# Mutating a nanobody against a Borreliaceae plasmid partition protein

The target is a plasmid partition protein from Borreliaceae: MRMIEGYSFYKVSEAQEILKNKFDYKITKSHLRYKLEVFECYIRIGNIMMIPEDFLKYLTLSLVLFKKNEKYKIEIKKEIKEKMPKFRELIKKG

The starting nanobody, numbered sequentially rather than by an antibody scheme: DVQLVESGGGLVQPGGSLRLSCAASESISSRHLLAWYRQGPGEQRELVAVILGEGFIIYADSVKGRFTISRDNAKNMVYLLMSNLRPEDTAVYYCNRRGAAPWGQGTQVTVSS

The two are predicted to dock like this:
């Protein structure tokens, strides 16, 4: 876990544990990496994916959405894209 | 785990309105999603609306513009305001956090022409 100005950032394994323990969402690391790529909800630093805590909740939407809901994916990606610049700026400072 | 109880259903004429309530047995963090589903006679359960966090909301196409989901964290309540109701909206309505069992008893909405 990395904390910058009160915001938490996680590695994949840490995000997996938080999704399980805080969100009741069990997901394998390989499936989590797949969803991180689909939604583009991470920042890459070298070979490491850093995931803002604020984006973990969007991954839980797959619990309630069927596979055929491609327009919901577009809406989620739009929300993430709108909020991501703040977290990229925070990572630069840290 | 958190128990969810649906209420507010009833019989209403086409074009009418109802507000459904989902009461949680304990505080639900703004990090968690809550969804409304419905199941009409002989149909599969379908997603109606989702609220996530403080205001990320998704509606099914069939209810968009007519239904409004909202949350009151102080009261541990989630609401579904249904307006301009149609006979096709007749169903048992459920709230749920996982899209899976266990399901509550639901609340019946009947729109009678």
């Amino acid at each position: 876990m990395r904390m910058i100005e009160g915001y938490s950032f996680y590695k994949v394994s840490e995000a997996q544990e938080i999704l399980k323990n805080k969100f009741d969402y069990k997901i394998t690391k390989s499936h989590l990496r797949y969803k991180l790529e689909v939604f583009e909800c991470y920042i890459r630093i070298g070979n490491i994916m850093m995931i803002p805590e604020d984006f973990l909740k969007y991954l839980t939407l797959s619990l309630v959405l069927f596979k055929k809901n491609e327009k919901y994916k577009i809406e989620i990606k739009k929300e993430i894209k709108e909020k991501m610049p703040k977290f990229r700026e925070l990572i630069k400072k840290g | 785990d958190v128990q969810l109880v649906e209420s507010g259903g009833g019989l209403v004429q086409p074009g009418g309105s109802l507000r459904l309530s989902c009461a949680a047995s304990e505080s639900i963090s703004s990090r968690h999603l809550l969804a409304w589903y419905r199941q009409g006679p002989g149909e599969q359960r379908e997603l109606v609306a989702v609220i996530l966090g403080e205001g990320f909301i998704i509606y099914a196409d069939s209810v968009k513009g007519r239904f409004t989901i909202s949350r009151d964290n102080a009261k541990n309540m989630v609401y579904l305001l249904m307006s301009n109701l149609r006979p096709e909206d007749t169903a048992v309505y459920y709230c749920n956090r996982r899209g899976a069992a266990p399901w509550g008893q639901g609340t019946q909405v009947t729109v009678s022409s």

All structures and binding effects described here are predicted by computation, not measured at the bench.

## Round 1: Arg98→His

Applied to this nanobody, Arg98→His is predicted to be detrimental to binding. In the starting design, Arg98 in CDR3 lies against the target's Asp24 and forms a salt bridge with it. Histidine is shorter and mostly uncharged, so it probably cannot maintain that pairing, although the variant yields no reliable pose to inspect. Arg98 stays.

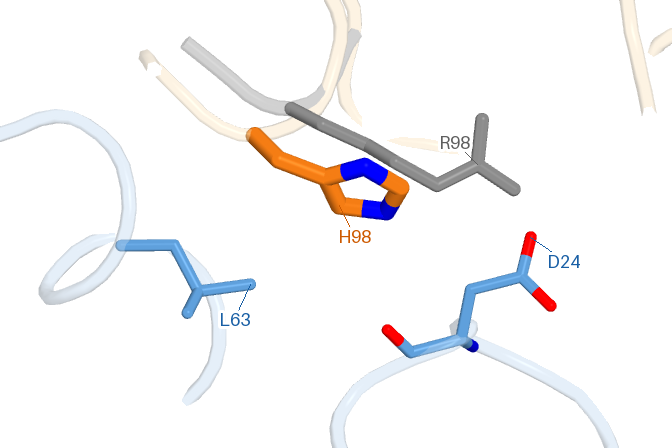
Arg98→His near target Asp24 and Leu63, with the old side chain in gray, the new one in orange and target residues in blue. In every panel, a dashed line is a polar contact in that particular model; the text goes by what most predictions agree on, which may be fewer bonds.

## Round 2: Arg31→Leu and Gly55→Asp

For Arg31→Leu with Gly55→Asp, the computed effect on binding is neutral. Arg31 in CDR1 has mixed surroundings on the target: it rests on Phe23 and pairs with Glu53, but sits near the like charge of Lys22. Leucine makes no lasting contact, and Asp55 in CDR2 only grazes target Lys57.

The binder's His32 also loses its hydrogen bond to the target's Lys22 backbone, and Phe56 leaves target Glu75. Relief of repulsion may offset these losses. Neither mutation is kept.

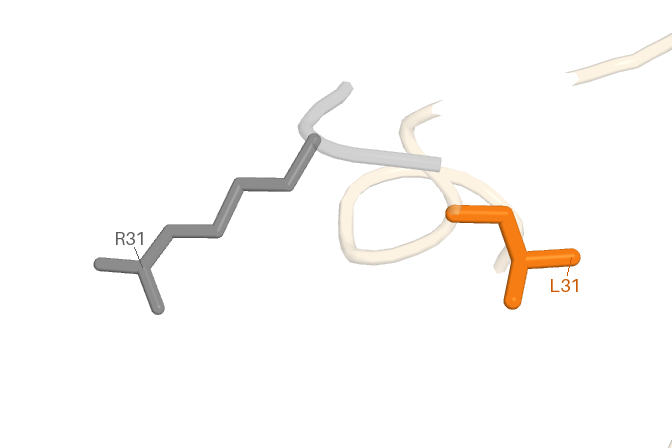
Arg31→Leu, with the old binder laid onto the new pose and no target residue near enough to draw.

## Round 3: Gly53→Arg and Phe56→Tyr

Compared with the starting design, the Gly53→Arg and Phe56→Tyr variant is predicted to bind worse. Both positions are in CDR2, where Gly53 brushes target Lys57 and Phe56 nestles among target Tyr58, Leu61, Glu75, Ile76 and Glu79.

The variant cannot be placed with confidence. Arginine might repel Lys57, or the added hydroxyl might crowd the ring's site, and the pair does not distinguish these possibilities. Both are dropped.

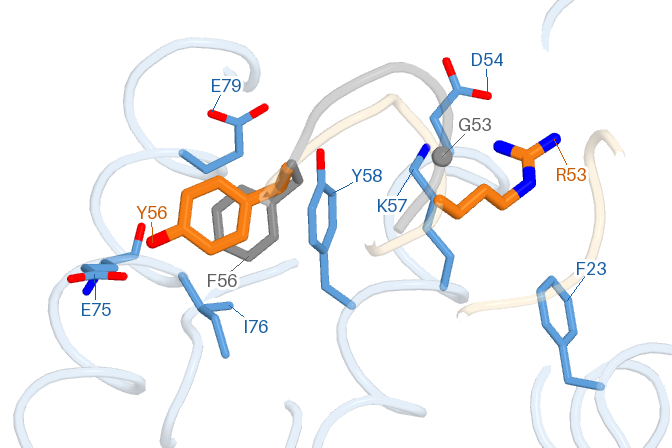
Phe56→Tyr and Gly53→Arg laid onto the earlier pose, near target residues including Lys57, Tyr58, Glu75, Ile76 and Glu79.

## Round 4: Arg31→Gln

Arg31→Gln seems to enhance predicted affinity. Glutamine still rests on target Phe23, while shedding both the salt bridge to Glu53 and the like-charge approach to Lys22. I infer that the positive charge costs more here than it earns. Unlike the leucine in round 2, glutamine removes it without giving up Phe23. This becomes the best design so far.

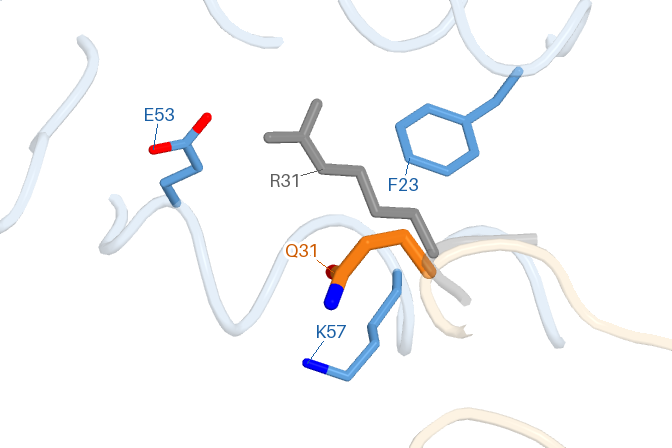
Arg31→Gln beside target Phe23, Glu53 and Lys57.

## Round 5: Leu33→Val and Gly99→Arg

Together, Leu33→Val and Gly99→Arg are predicted to benefit binding. In CDR1, the smaller valine keeps leucine's contacts with target Thr60 and Val64 but no longer reaches Leu61. In CDR3, Gly99 only skims target Leu63 and Val64, whereas Arg99 makes a main-chain hydrogen bond with Leu63, bonds to the backbone of Leu65 and lies against Phe66.

Framework Tyr37 and Leu47 also pick up target Phe66 and Asn69, respectively, and Arg98 adds a bond to the target's Asp24 backbone. Arginine's reach to the target backbone is a plausible explanation, but neither mutation is tested alone. Both are carried forward.

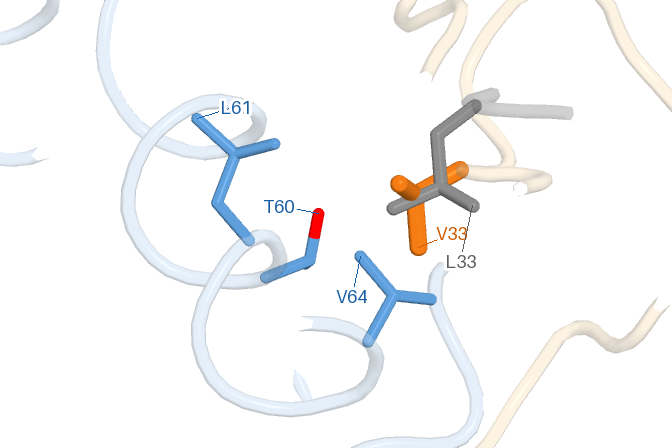
Leu33→Val beside target Thr60, Leu61 and Val64.

## Round 6: Gln31→Tyr and Arg98→Phe

For Gln31→Tyr with Arg98→Phe, the prediction is strongly unfavorable. No dependable pose emerges. Tyrosine replaces the glutamine resting on target Phe23, while phenylalanine cannot reproduce Arg98's salt bridge to target Asp24. Given round 1, I suspect the lost charge, though the bulkier residue at 31 may contribute. Neither is kept.

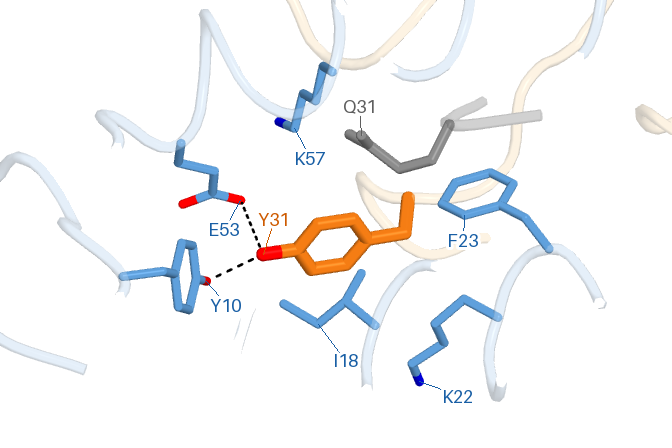
Gln31→Tyr among target Tyr10, Ile18, Lys22, Phe23, Glu53 and Lys57.

## Round 7: Val50→Thr and Tyr59→Lys

Against the best design so far, the Val50→Thr and Tyr59→Lys variant is predicted to bind far worse. In CDR2, Val50 sits against target Val64, and Tyr59 lightly touches target Tyr72. Threonine has valine's shape but would bring a hydroxyl into a nonpolar contact, while lysine replaces a ring that may support the nanobody's own structure. Without a trustworthy pose these remain guesses, and both mutations are discarded.

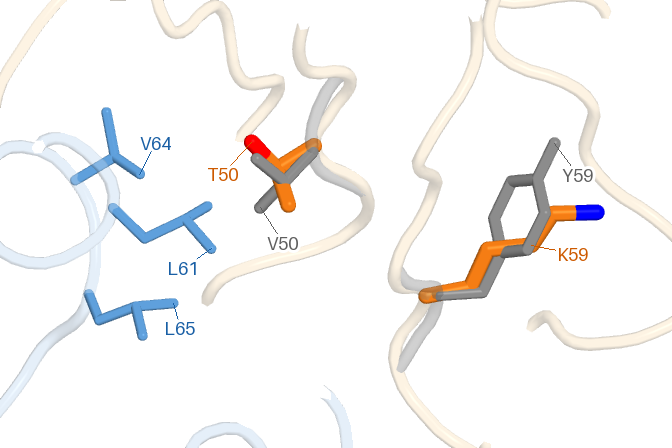
Val50→Thr and Tyr59→Lys laid onto the earlier pose, with target Leu61, Val64 and Leu65.

## Round 8: Gln31→Tyr and Val33→Tyr

Gln31→Tyr with Val33→Tyr seems to diminish modelled affinity. Tyr31 loses glutamine's hold on target Phe23. Tyr33 keeps valine's contacts with target Thr60 and Val64, and even adds a hydrogen bond to Thr60.

New contacts appear with target Phe66, Glu75 and Ile76, but the binder's Ala35 and Val50 come off target Val64, and Leu47 leaves target Asn69. The larger ring at 33 may be wedging open the close fit around Val64. Both are set aside.

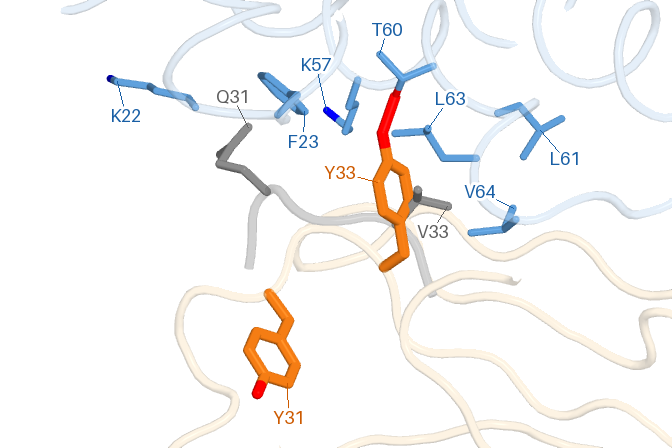
Val33→Tyr and Gln31→Tyr near target residues including Lys22, Phe23, Thr60 and Val64.

## Round 9: His32→Pro and Gly55→Asp

In this binder, His32→Pro with Gly55→Asp is predicted to help binding. His32 in CDR1 hydrogen-bonds to the target's Lys22 backbone. Proline gives that up and settles against target Phe23, Lys57 and Thr60. Neighboring Gln31 releases Phe23, and Arg99 gains contact with target Leu65.

Position 55 has no stable target contact before or after. That points toward proline's compact fit, and perhaps a stiffer loop, although an indirect effect of Asp55 cannot be excluded. Both are carried forward.

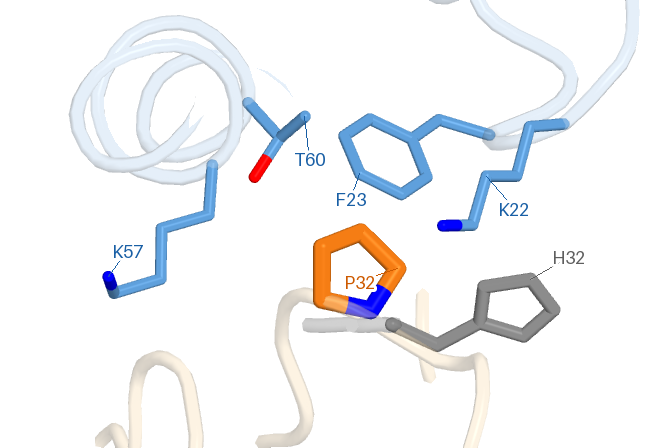
His32→Pro beside target Lys22, Phe23, Lys57 and Thr60.

## Round 10: Ile58→Leu and Ala100→Asp

For Ile58→Leu with Ala100→Asp, the computed verdict is favorable. Leu58 in CDR2 retains isoleucine's contacts with target Leu61, Tyr72 and Glu75 and also reaches Ile76. Nearby, Val50 meets target Leu61 and the Tyr59 backbone bonds to target Tyr72, while framework Arg45 gains target Phe66. The losses include a salt bridge from Arg97 to target Asp24.

Moving the side-chain branch may seat CDR2 better against the target's helices. Neither alanine nor aspartate at 100 in CDR3 steadily touches the target, so contacts do not explain any share it has. Both mutations are kept.

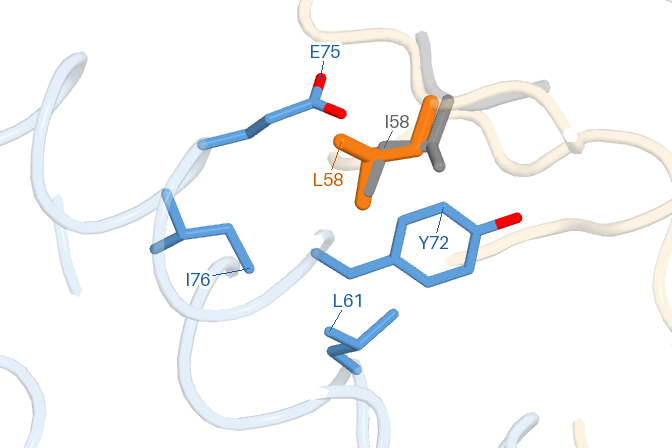
Ile58→Leu among target Leu61, Tyr72, Glu75 and Ile76.

## Round 11: Val33→Phe and Arg99→Phe

Set beside the best design so far, the Val33→Phe and Arg99→Phe variant is expected to bind far worse. Its placement is uncertain. Val33 fits against target Thr60, Leu63 and Val64, where a ring may be too large, as round 8 suggests. Arg99 bonds to the target backbone at Ser62, Leu63 and Leu65, and a phenylalanine side chain has no hydrogen-bond donors. Either change could be responsible, and neither is retained.

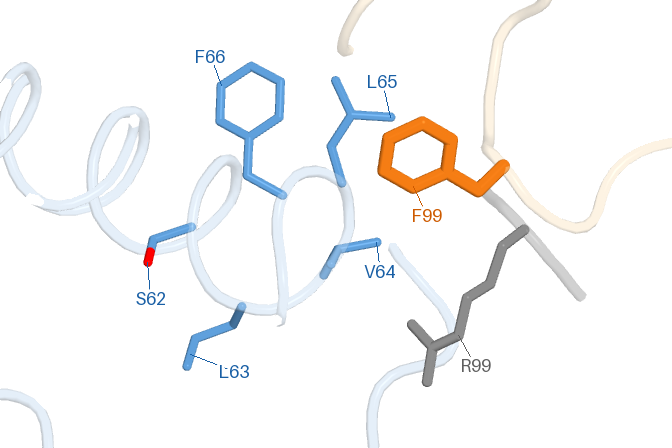
Arg99→Phe beside the target segment from Ser62 to Phe66.

## Round 12: Leu52→Lys and Arg98→Leu

Leu52→Lys with Arg98→Leu seems to reduce predicted affinity sharply. With no credible pose, we have only the old contacts to go on. Leu52 in CDR2 lies on target Leu61 and Ile76, a nonpolar surface ill suited to a charge. Leucine at 98 might preserve the contact with target Leu63, but not the salt bridge to Asp24. Both look like chemical mismatches, and both are dropped.

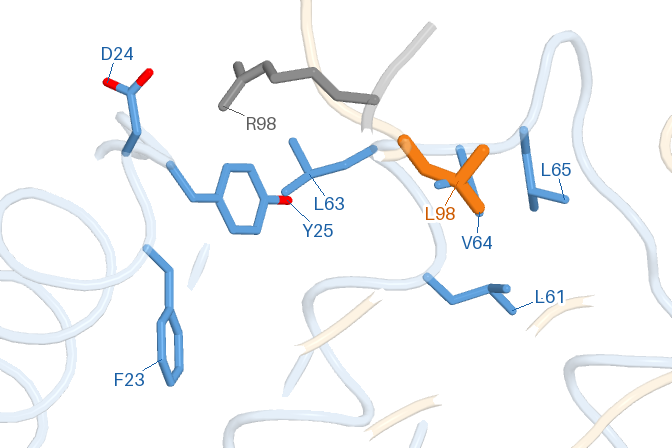
Arg98→Leu laid onto the earlier pose, near target residues including Phe23, Asp24, Tyr25 and Leu63.

## Round 13: Val50→Tyr

On its own, Val50→Tyr is predicted to be highly detrimental to binding. Tyrosine touches target Leu61 and Val64 just as valine does, and the binder's Leu47 and Leu52 even gain contacts. In CDR1, however, Pro32 loses target Lys57 and Thr60, and Val33 also leaves Thr60. The extra bulk probably shifts the nanobody enough to lift that loop from the helix. Val50 stays.

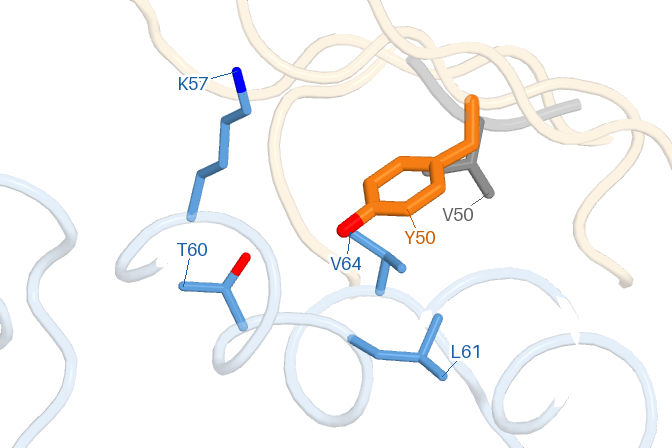
Val50→Tyr beside target Lys57, Thr60, Leu61 and Val64.

## Round 14: Phe56→Lys

For Phe56→Lys, the predicted effect is strongly unfavorable. Lysine still reaches target Tyr58, Ile76 and Glu79 and forms a salt bridge with Glu79, but loses the ring's contact with Glu75, which now pairs with framework Lys64.

Meanwhile, Pro32 leaves target Lys57, Val50 leaves target Leu61, and Tyr59 loses its bond to target Tyr72. The new charge pairs apparently cannot replace a broad aromatic face, so Phe56 stays.

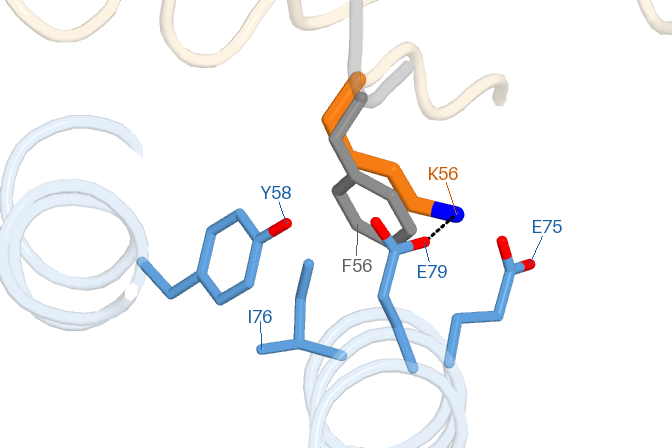
Phe56→Lys among target Tyr58, Glu75, Ile76 and Glu79.

## Round 15: Pro32→Leu

Relative to the best design so far, the Pro32→Leu variant has far worse computed binding. Leucine keeps target Phe23 but misses Lys57 and Thr60. The binder's Val33, Arg45 and Leu58 also lose target Thr60, Phe66 and Ile76, respectively. Since leucine is amply hydrophobic, proline's shape or backbone restraint is probably what matters. Pro32 is retained.

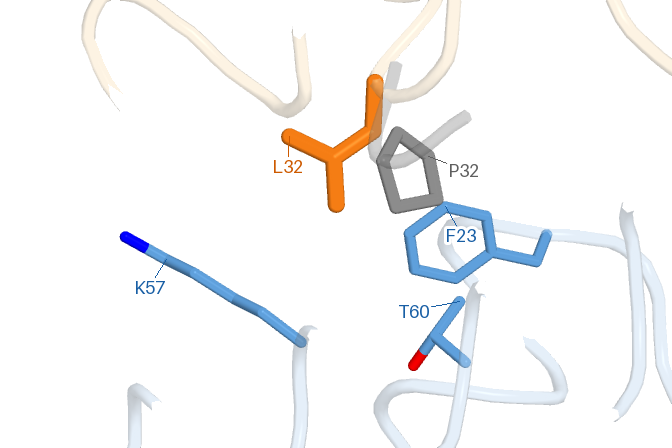
Pro32→Leu beside target Phe23, Lys57 and Thr60.

## Round 16: Ser30→Arg and Leu58→Lys

Ser30→Arg with Leu58→Lys seems to weaken modelled affinity greatly. Ser30 in CDR1 only brushes target Lys22 and Phe23, whereas arginine bonds to the backbone of Asn21. Lys58 stays against target Tyr72 and forms a salt bridge with Glu75, but gives up Leu61 and Ile76. Target Lys57 pairs with the binder's Asp55 and loses Pro32.

As in round 14, trading nonpolar contact for salt bridges looks costly, though Arg30 may share the blame. Neither mutation is kept.

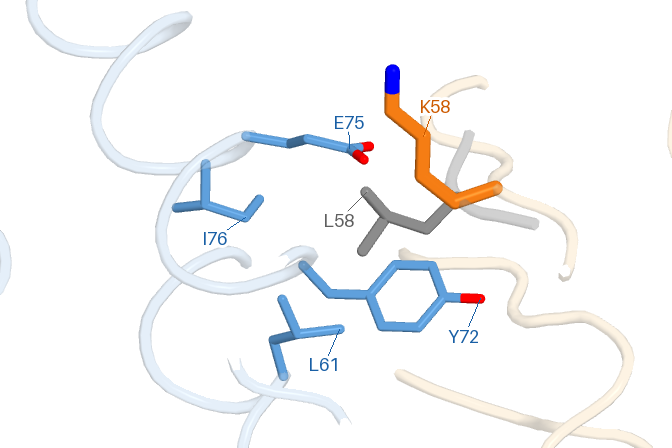
Leu58→Lys among target Leu61, Tyr72, Glu75 and Ile76.

## The final design

The best design overall comes from round 10 and is predicted to bind far better than the start, with a confidently modelled interface. It carries Arg31→Gln, His32→Pro, Leu33→Val, Gly55→Asp, Ile58→Leu, Gly99→Arg and Ala100→Asp.

Its sequence is: DVQLVESGGGLVQPGGSLRLSCAASESISSQPVLAWYRQGPGEQRELVAVILGEDFILYADSVKGRFTISRDNAKNMVYLLMSNLRPEDTAVYYCNRRRDAPWGQGTQVTVSS

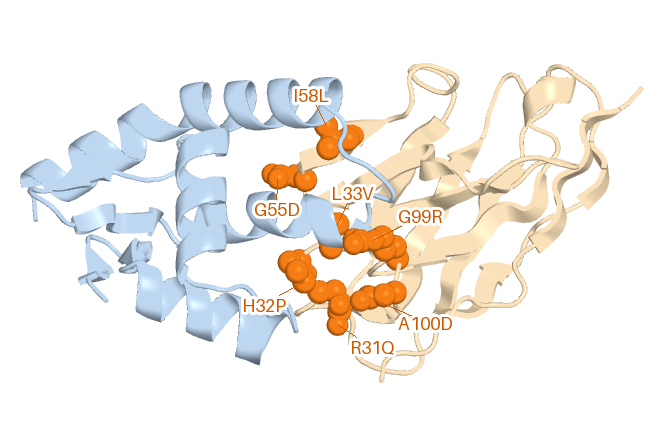
The final complex, with the target in pale blue, the binder in pale orange and side chains that differ from the start as orange spheres.

## What this target wants from a binder

The predictions favor a closely fitted nonpolar surface against the target's helices. Compact residues suit the center: Pro32 against target Phe23, Lys57 and Thr60, and Val33, Ala35 and Val50 around target Val64. The larger Leu52, Phe56 and Leu58 cover the patch formed by target Tyr58, Leu61, Tyr72 and Ile76.

At the target's loops, they favor arginines, with Arg98 pairing with Asp24 and Arg99 bonding to the backbone between Ser62 and Leu65. Neutral glutamine is preferred to arginine at binder position 31. The framework, never mutated here, adds Tyr37, Arg45 and Trp103 around target Phe66, and Asp61 opposite target Lys71.

The predictions disfavor a bulky ring at binder position 50, leucine at 32 and lysine at 56. Paired mutations also caution, less directly, against aromatics at 31 or 33, polar or charged residues at 50, 52 or 58, and replacing Arg98 or Arg99. An extra hydrogen bond or salt bridge is not expected to pay if it loosens the nonpolar fit.